The target is a glutaredoxin domain-containing protein from Bacillota.

Target sequence: MQTRIADRKKFFKRKELHMKVVMYGTKACPDCVEAEEILKEKGIQYLYMEFSDNIGYLKRFLTLRDTNPIFDEVKENHWVGVPCFQFQDGSLSLDIDEVVKRAEEEA

Starting nanobody, numbered sequentially along the chain: QLQLVESGGGLVQAGGSLRLSCTASGSYKKMGWFRQGPGKEREFVAVIRSTTGNKYYVDSVKGRFTISRDNAKNTLYLQMNSLKSEDTAVYYCAARLSAVSQEDYWGKGTRVTVSS

All structures and effects on binding described here are computed predictions, and none comes from a laboratory measurement.

## Variant 1: R49N

Q: Binder R49 forms salt bridges with target E34 and D97 and lies against D97. How does R49N compare with the starting design, the first reference?

A: It ranks worse and is dropped. The binder can no longer be placed with confidence. A short, neutral asparagine probably cannot span the two carboxylates as arginine does.

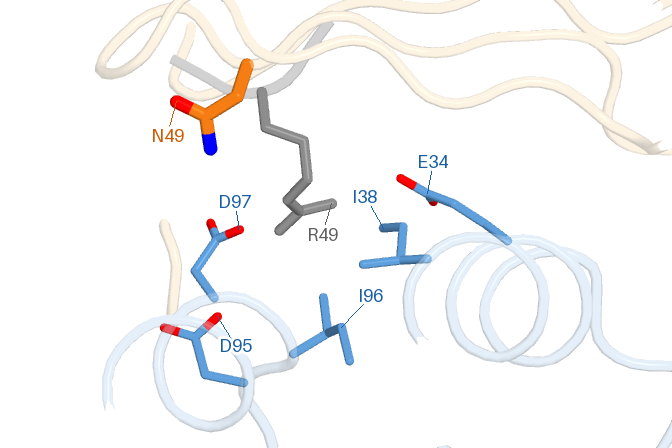
R49N overlaid on the reference pose near target E34 and D97, with the old side chain gray, the new one orange and target residues blue. In every panel, a dashed line is a polar contact in that particular model; the description keeps to bonds found in a majority of the models.

## Variant 2: S101W

Q: Binder S101 rests against target W79. What does S101W do?

A: It is predicted to weaken binding, so serine stays. No reliable pose emerges. Two tryptophans can stack, but there may be too little room here for a second large ring.

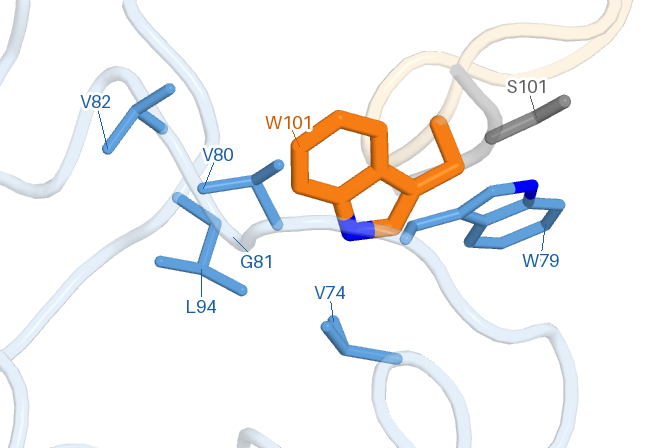
S101W with target V74, W79, V82 and L94.

## Variant 3: Q102E

Q: Binder Q102 touches target W79 and hydrogen-bonds to the backbone of target V80 and V82. How does the similarly shaped but charged side chain of Q102E fare?

A: It comes out ahead in the prediction and becomes the reference. E102 still touches W79 and now bonds to the backbone of target V80 and G81. Elsewhere, binder V100 meets target L94, and binder D59 is no longer near the like charge of target E37. A carboxylate is a good acceptor for backbone NH groups, which may explain why it suits this loop.

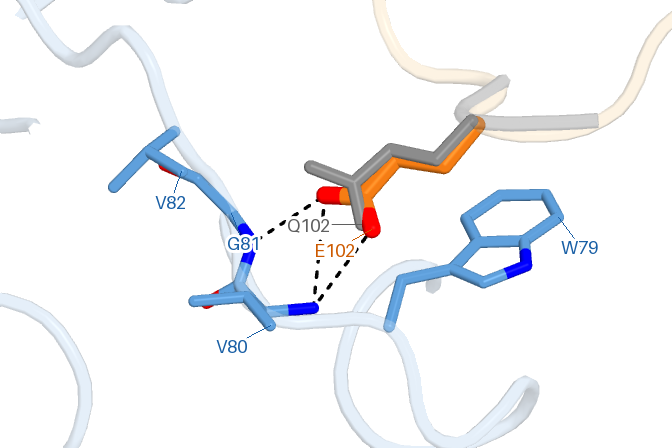
Q102E beside the target loop from W79 to V82.

## Variant 4: K29E

Q: Binder K29 makes salt bridges to target D95 and D97. What follows when K29E reverses its charge?

A: The variant ranks far worse and is discarded. E29 finds no stable partner, the pose shifts, and binder V100 loses contact with target E73. The likely cause is that attraction to the two aspartates turns into repulsion.

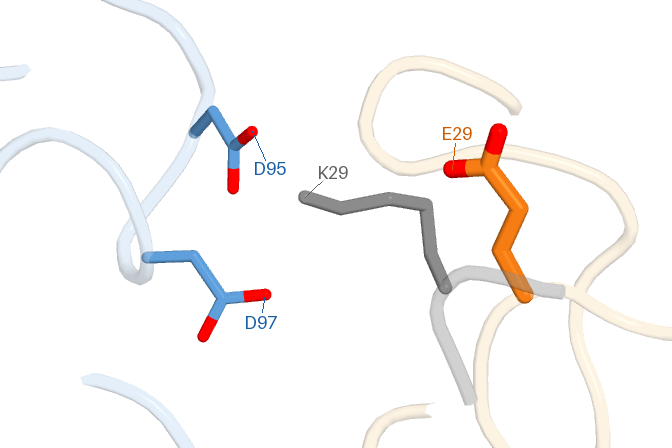
K29E with target D95 and D97.

## Variant 5: N54T

Q: Binder N54 only grazes target I38 and K42. What is the effect of N54T?

A: The prediction is about level, and the reference keeps asparagine. T54 merely brushes K42, so in this setting neither side chain seems engaged enough to matter.

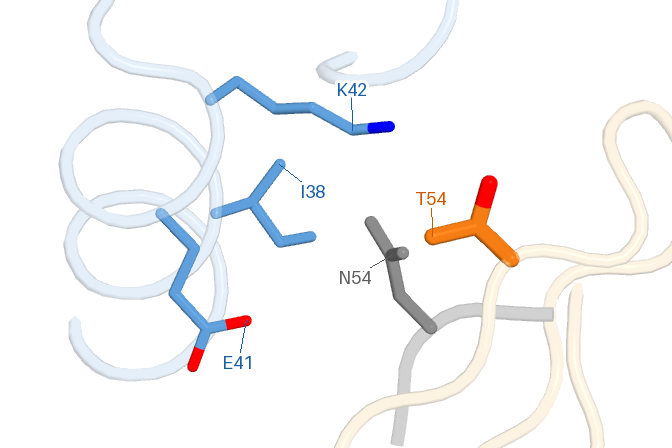
N54T near target I38, E41 and K42.

## Variant 6: R96N

Q: Binder R96 pairs with target D31 in a salt bridge. How does R96N rank?

A: It falls far behind in the prediction, and arginine is retained. The complex has no dependable pose. Asparagine lacks both the charge and the reach of arginine, which suggests that this bridge helps anchor the binder.

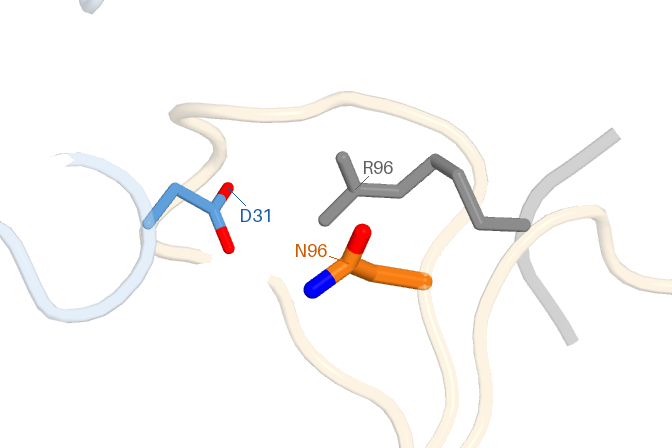
R96N with target D31.

## Variant 7: K29Y and R49Y

Q: Binder K29 has salt bridges to target D95 and D97, and binder R49 to target E34 and D97. What happens when K29Y and R49Y are made together?

A: The pair is predicted to strengthen binding greatly, and both join E102 in the new reference. Y29 lies against target D95 and hydrogen-bonds to it and to the backbone of target I96. Y49 hydrogen-bonds to target E34 while contacting I38, I96 and D97. Binder T52 also gains backbone and side-chain hydrogen bonds to target D97, and binder N54 gains one to target K42.

Tyrosine plausibly suits this mixed surface because its hydroxyl can bond to acids while its ring covers nonpolar atoms. Neither substitution can be credited alone.

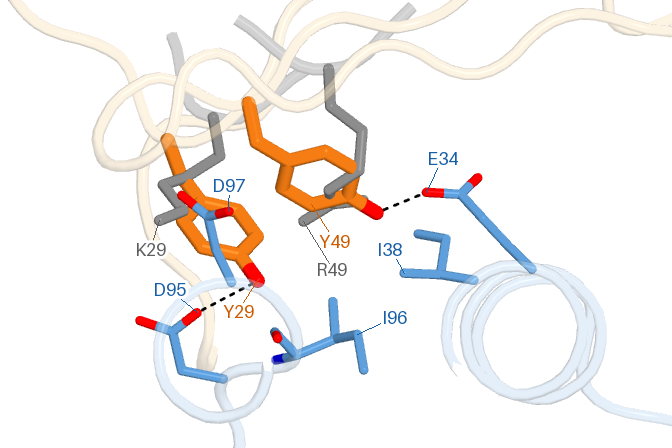
K29Y and R49Y among target E34, I38, D95, I96 and D97.

## Variant 8: T51Q

Q: Binder T51 hydrogen-bonds to target D97 through its backbone. What does T51Q bring?

A: It is computed to be highly unfavorable and is not kept. No trustworthy pose is found. Glutamine could make the same backbone bond, so that contact does not explain the loss. Perhaps the branched threonine helps shape the binder loop.

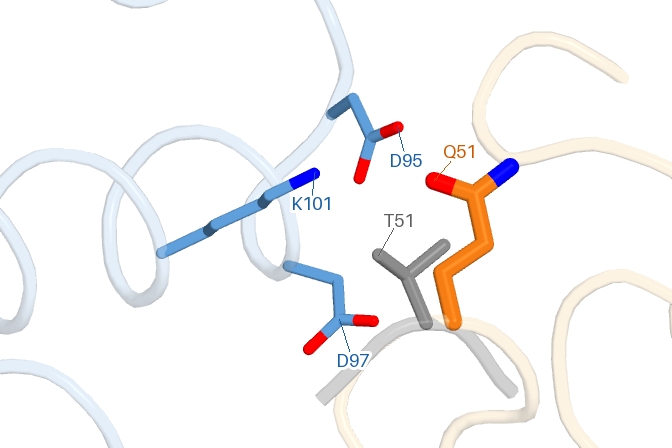
T51Q overlaid on the reference pose, with target D95, D97 and K101.

## Variant 9: Y49L and S101M

Q: Binder Y49 bonds to target E34 and contacts I38, I96 and D97, while binder S101 touches target W79. How do Y49L and S101M fare together?

A: They rank far worse, leaving the reference unchanged. The binder's placement becomes uncertain. Leucine cannot hydrogen-bond to E34, and methionine may crowd W79, so either or both could be responsible.

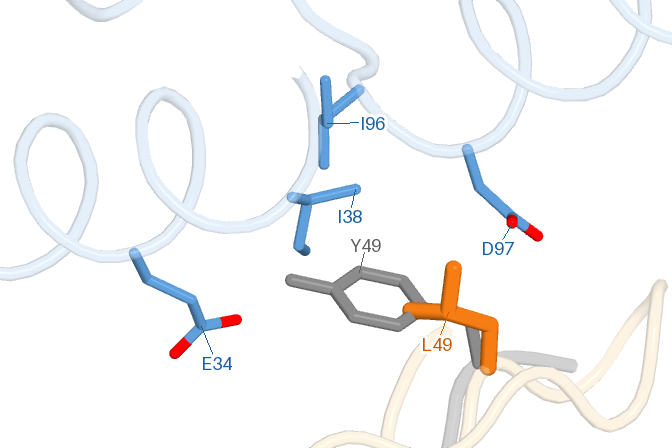
Y49L overlaid on the reference pose, with target E34, I38, I96 and D97.

## Variant 10: N54T

Q: With both tyrosines in place, binder N54 hydrogen-bonds to target K42. What does N54T do in this setting?

A: This time it ranks better and is carried into the reference. T54 gives up the hydrogen bond and settles against target I38 and K42. The tyrosines may have seated this loop so that threonine's methyl group can reach the helix. A substitution that is neutral in one background can thus count in another.

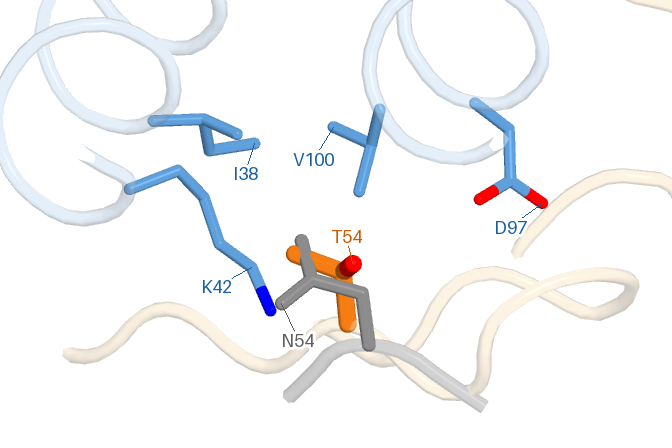
N54T with target I38, K42, D97 and V100.

## Variant 11: K30E and E103M

Q: Binder K30 forms salt bridges with target D31 and E34, and binder E103 leans on target W79. What results from K30E with E103M?

A: Binding is predicted to weaken sharply, and neither is adopted. There is no convincing pose. A glutamate facing two target acids is the natural suspect, though this variant alone cannot separate the substitutions.

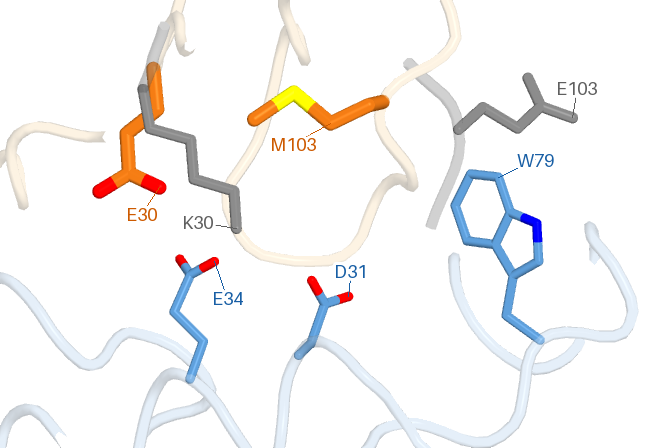
K30E and E103M overlaid on the reference pose, with target D31, E34 and W79.

## Variant 12: Y29R and A99Y

Q: Binder Y29 contacts target D95 and D97, with hydrogen bonds to D95 and the I96 backbone. Binder A99 also touches D95. Where do Y29R and A99Y leave the design?

A: It comes out far behind in the prediction, so the reference stands. Yet R29 forms salt bridges with both aspartates, Y99 contacts target L94 and D95, and binder T51 adds a hydrogen bond to D97. These contacts do not account for the result. Losing tyrosine's fit at 29 or adding bulk at 99 might outweigh them.

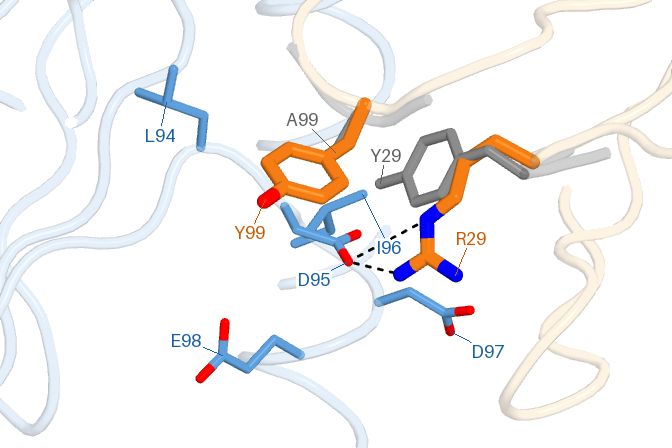
Y29R and A99Y along target L94 to E98.

## Variant 13: Y49R and T52S

Q: Binder Y49 spans target E34, I38, I96 and D97. Binder T52 hydrogen-bonds to D97 and also touches target V100 and K101. How does Y49R with T52S compare?

A: The combination is computed to be unfavorable and is set aside. R49 regains its salt bridges to E34 and D97, but S52 hardly reaches D97. Binder Y29 and T51 lose their bonds to target I96 and D97, respectively, and binder T54 leaves target K42, although binder E102 gains contact with target V80. The salt bridges apparently do not repay this loosening, which either substitution could cause.

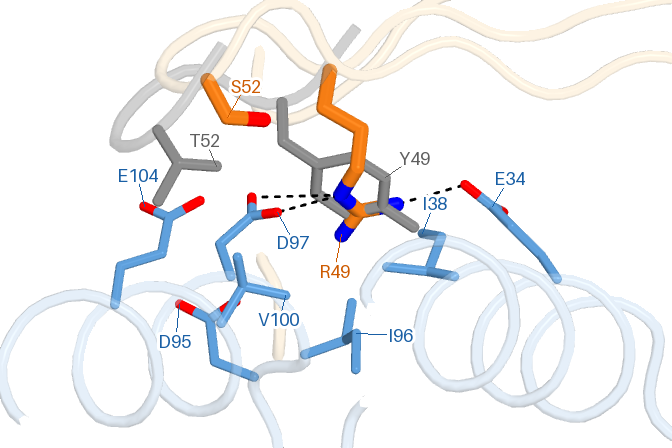
Y49R and T52S with target E34, I38, I96, D97 and V100.

## Variant 14: E103M

Q: Binder E103 lies against target W79. What does E103M do by itself?

A: It ranks about the same, and glutamate stays. M103 only skims W79, while binder Y29 loses contact with target D97 and binder E102 loses its bond to target G81. This tolerance points to K30E as the main cause of the decline in variant 11.

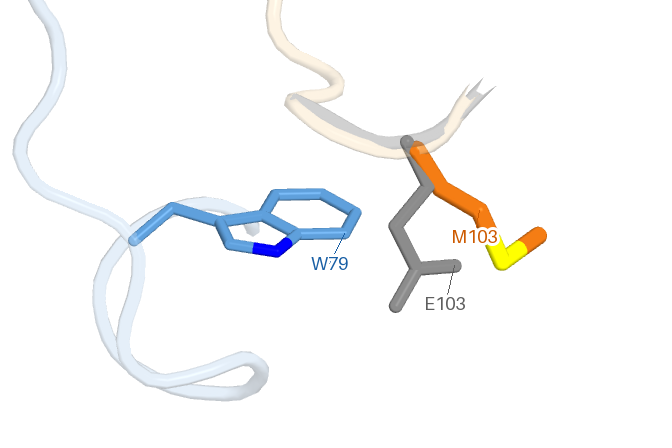
E103M beside target W79.

## Variant 15: Y56W

Q: Binder Y56 sits on target E37, I38 and E41. How does the larger ring of Y56W perform?

A: Predicted binding is essentially unchanged, and the reference keeps tyrosine. W56 contacts E37 and E41 but not I38, and the salt bridge from binder K62 to target E41 disappears. Either ring seems adequate on this helix, and that bridge may contribute little.

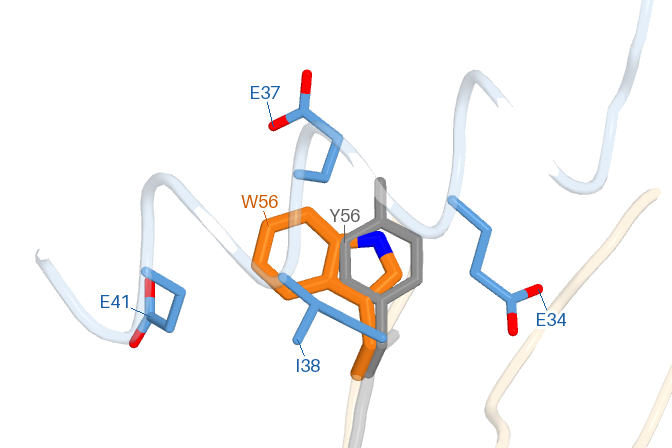
Y56W with target E34, E37, I38 and E41.

## Variant 16: T54L

Q: Binder T54 nestles against target I38 and K42. What comes of the more hydrophobic T54L?

A: The variant ranks worse, so threonine remains. L54 touches only I38. Binder Y29 loses its bond to target I96 and its contact with D97, and binder T52 parts from target V100. The longer side chain may nudge the neighboring loops out of position.

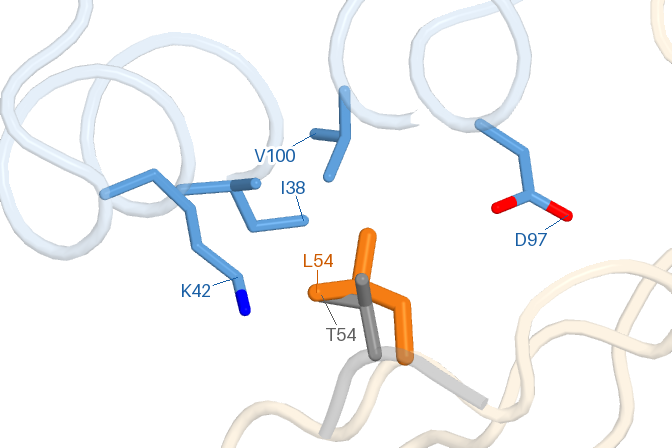
T54L near target I38, K42, D97 and V100.

## Variant 17: Y49S

Q: Binder Y49 offers its hydroxyl to target E34 and contacts I38, I96 and D97. What happens with Y49S, which has a hydroxyl but no ring?

A: It is computed to be strongly unfavorable and is rejected. S49 hydrogen-bonds to D97 but loses E34 and both isoleucines. The backbone bonds from binder T51 and T52 to D97 vanish, as does the bond from binder Y29 to I96, while binder V100 gains contact with target L94. Tyrosine's size and reach appear to support the whole surrounding network.

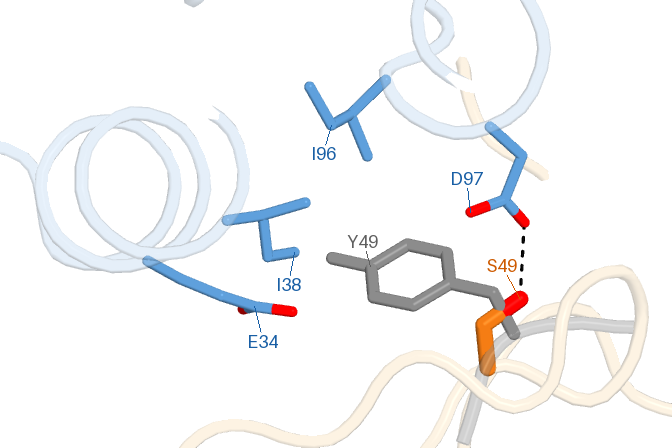
Y49S with target E34, I38, I96 and D97.

## What the predictions favor

The best design is variant 10, which carries K29Y, R49Y, N54T and Q102E. It ranks far better than the start, and its interface is predicted with confidence.

Final sequence: QLQLVESGGGLVQAGGSLRLSCTASGSYYKMGWFRQGPGKEREFVAVIYSTTGTKYYVDSVKGRFTISRDNAKNTLYLQMNSLKSEDTAVYYCAARLSAVSEEDYWGKGTRVTVSS

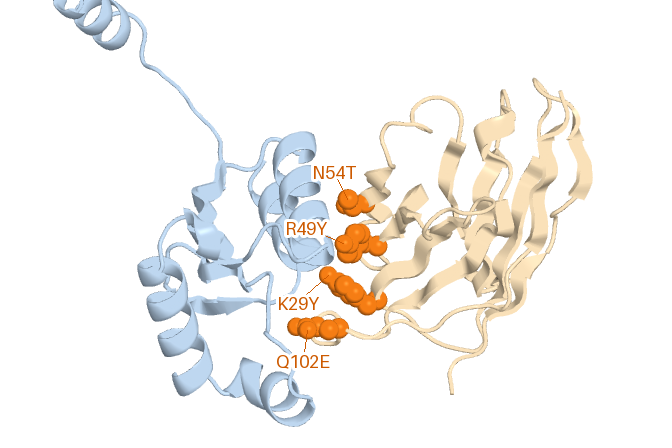
The final complex, with the target pale blue, the binder pale orange and the side chains that differ from the start shown as orange spheres.

Although the target site is acidic, the predictions favor more than opposite charge. Across target E34, I38 and D95 to D97, they prefer tyrosines at binder 29 and 49, as a pair, to lysine and arginine. They also favor keeping binder T51 and T52 beside target D97, although T52 is never changed alone, and a compact threonine at 54 against target I38 and K42.

Positive charge is favored facing target D31, through binder R96 and probably K30. The target loop from W79 to G81 is best served by glutamate at binder 102, bonding to its backbone, with a small serine at 101. Binder 56 tolerates tryptophan and 103 tolerates methionine, without predicted gain.

In the binder, the predictions argue against acids at 29 and probably 30, shorter side chains at 49 or 96, and extra bulk at 51, 54 or 101.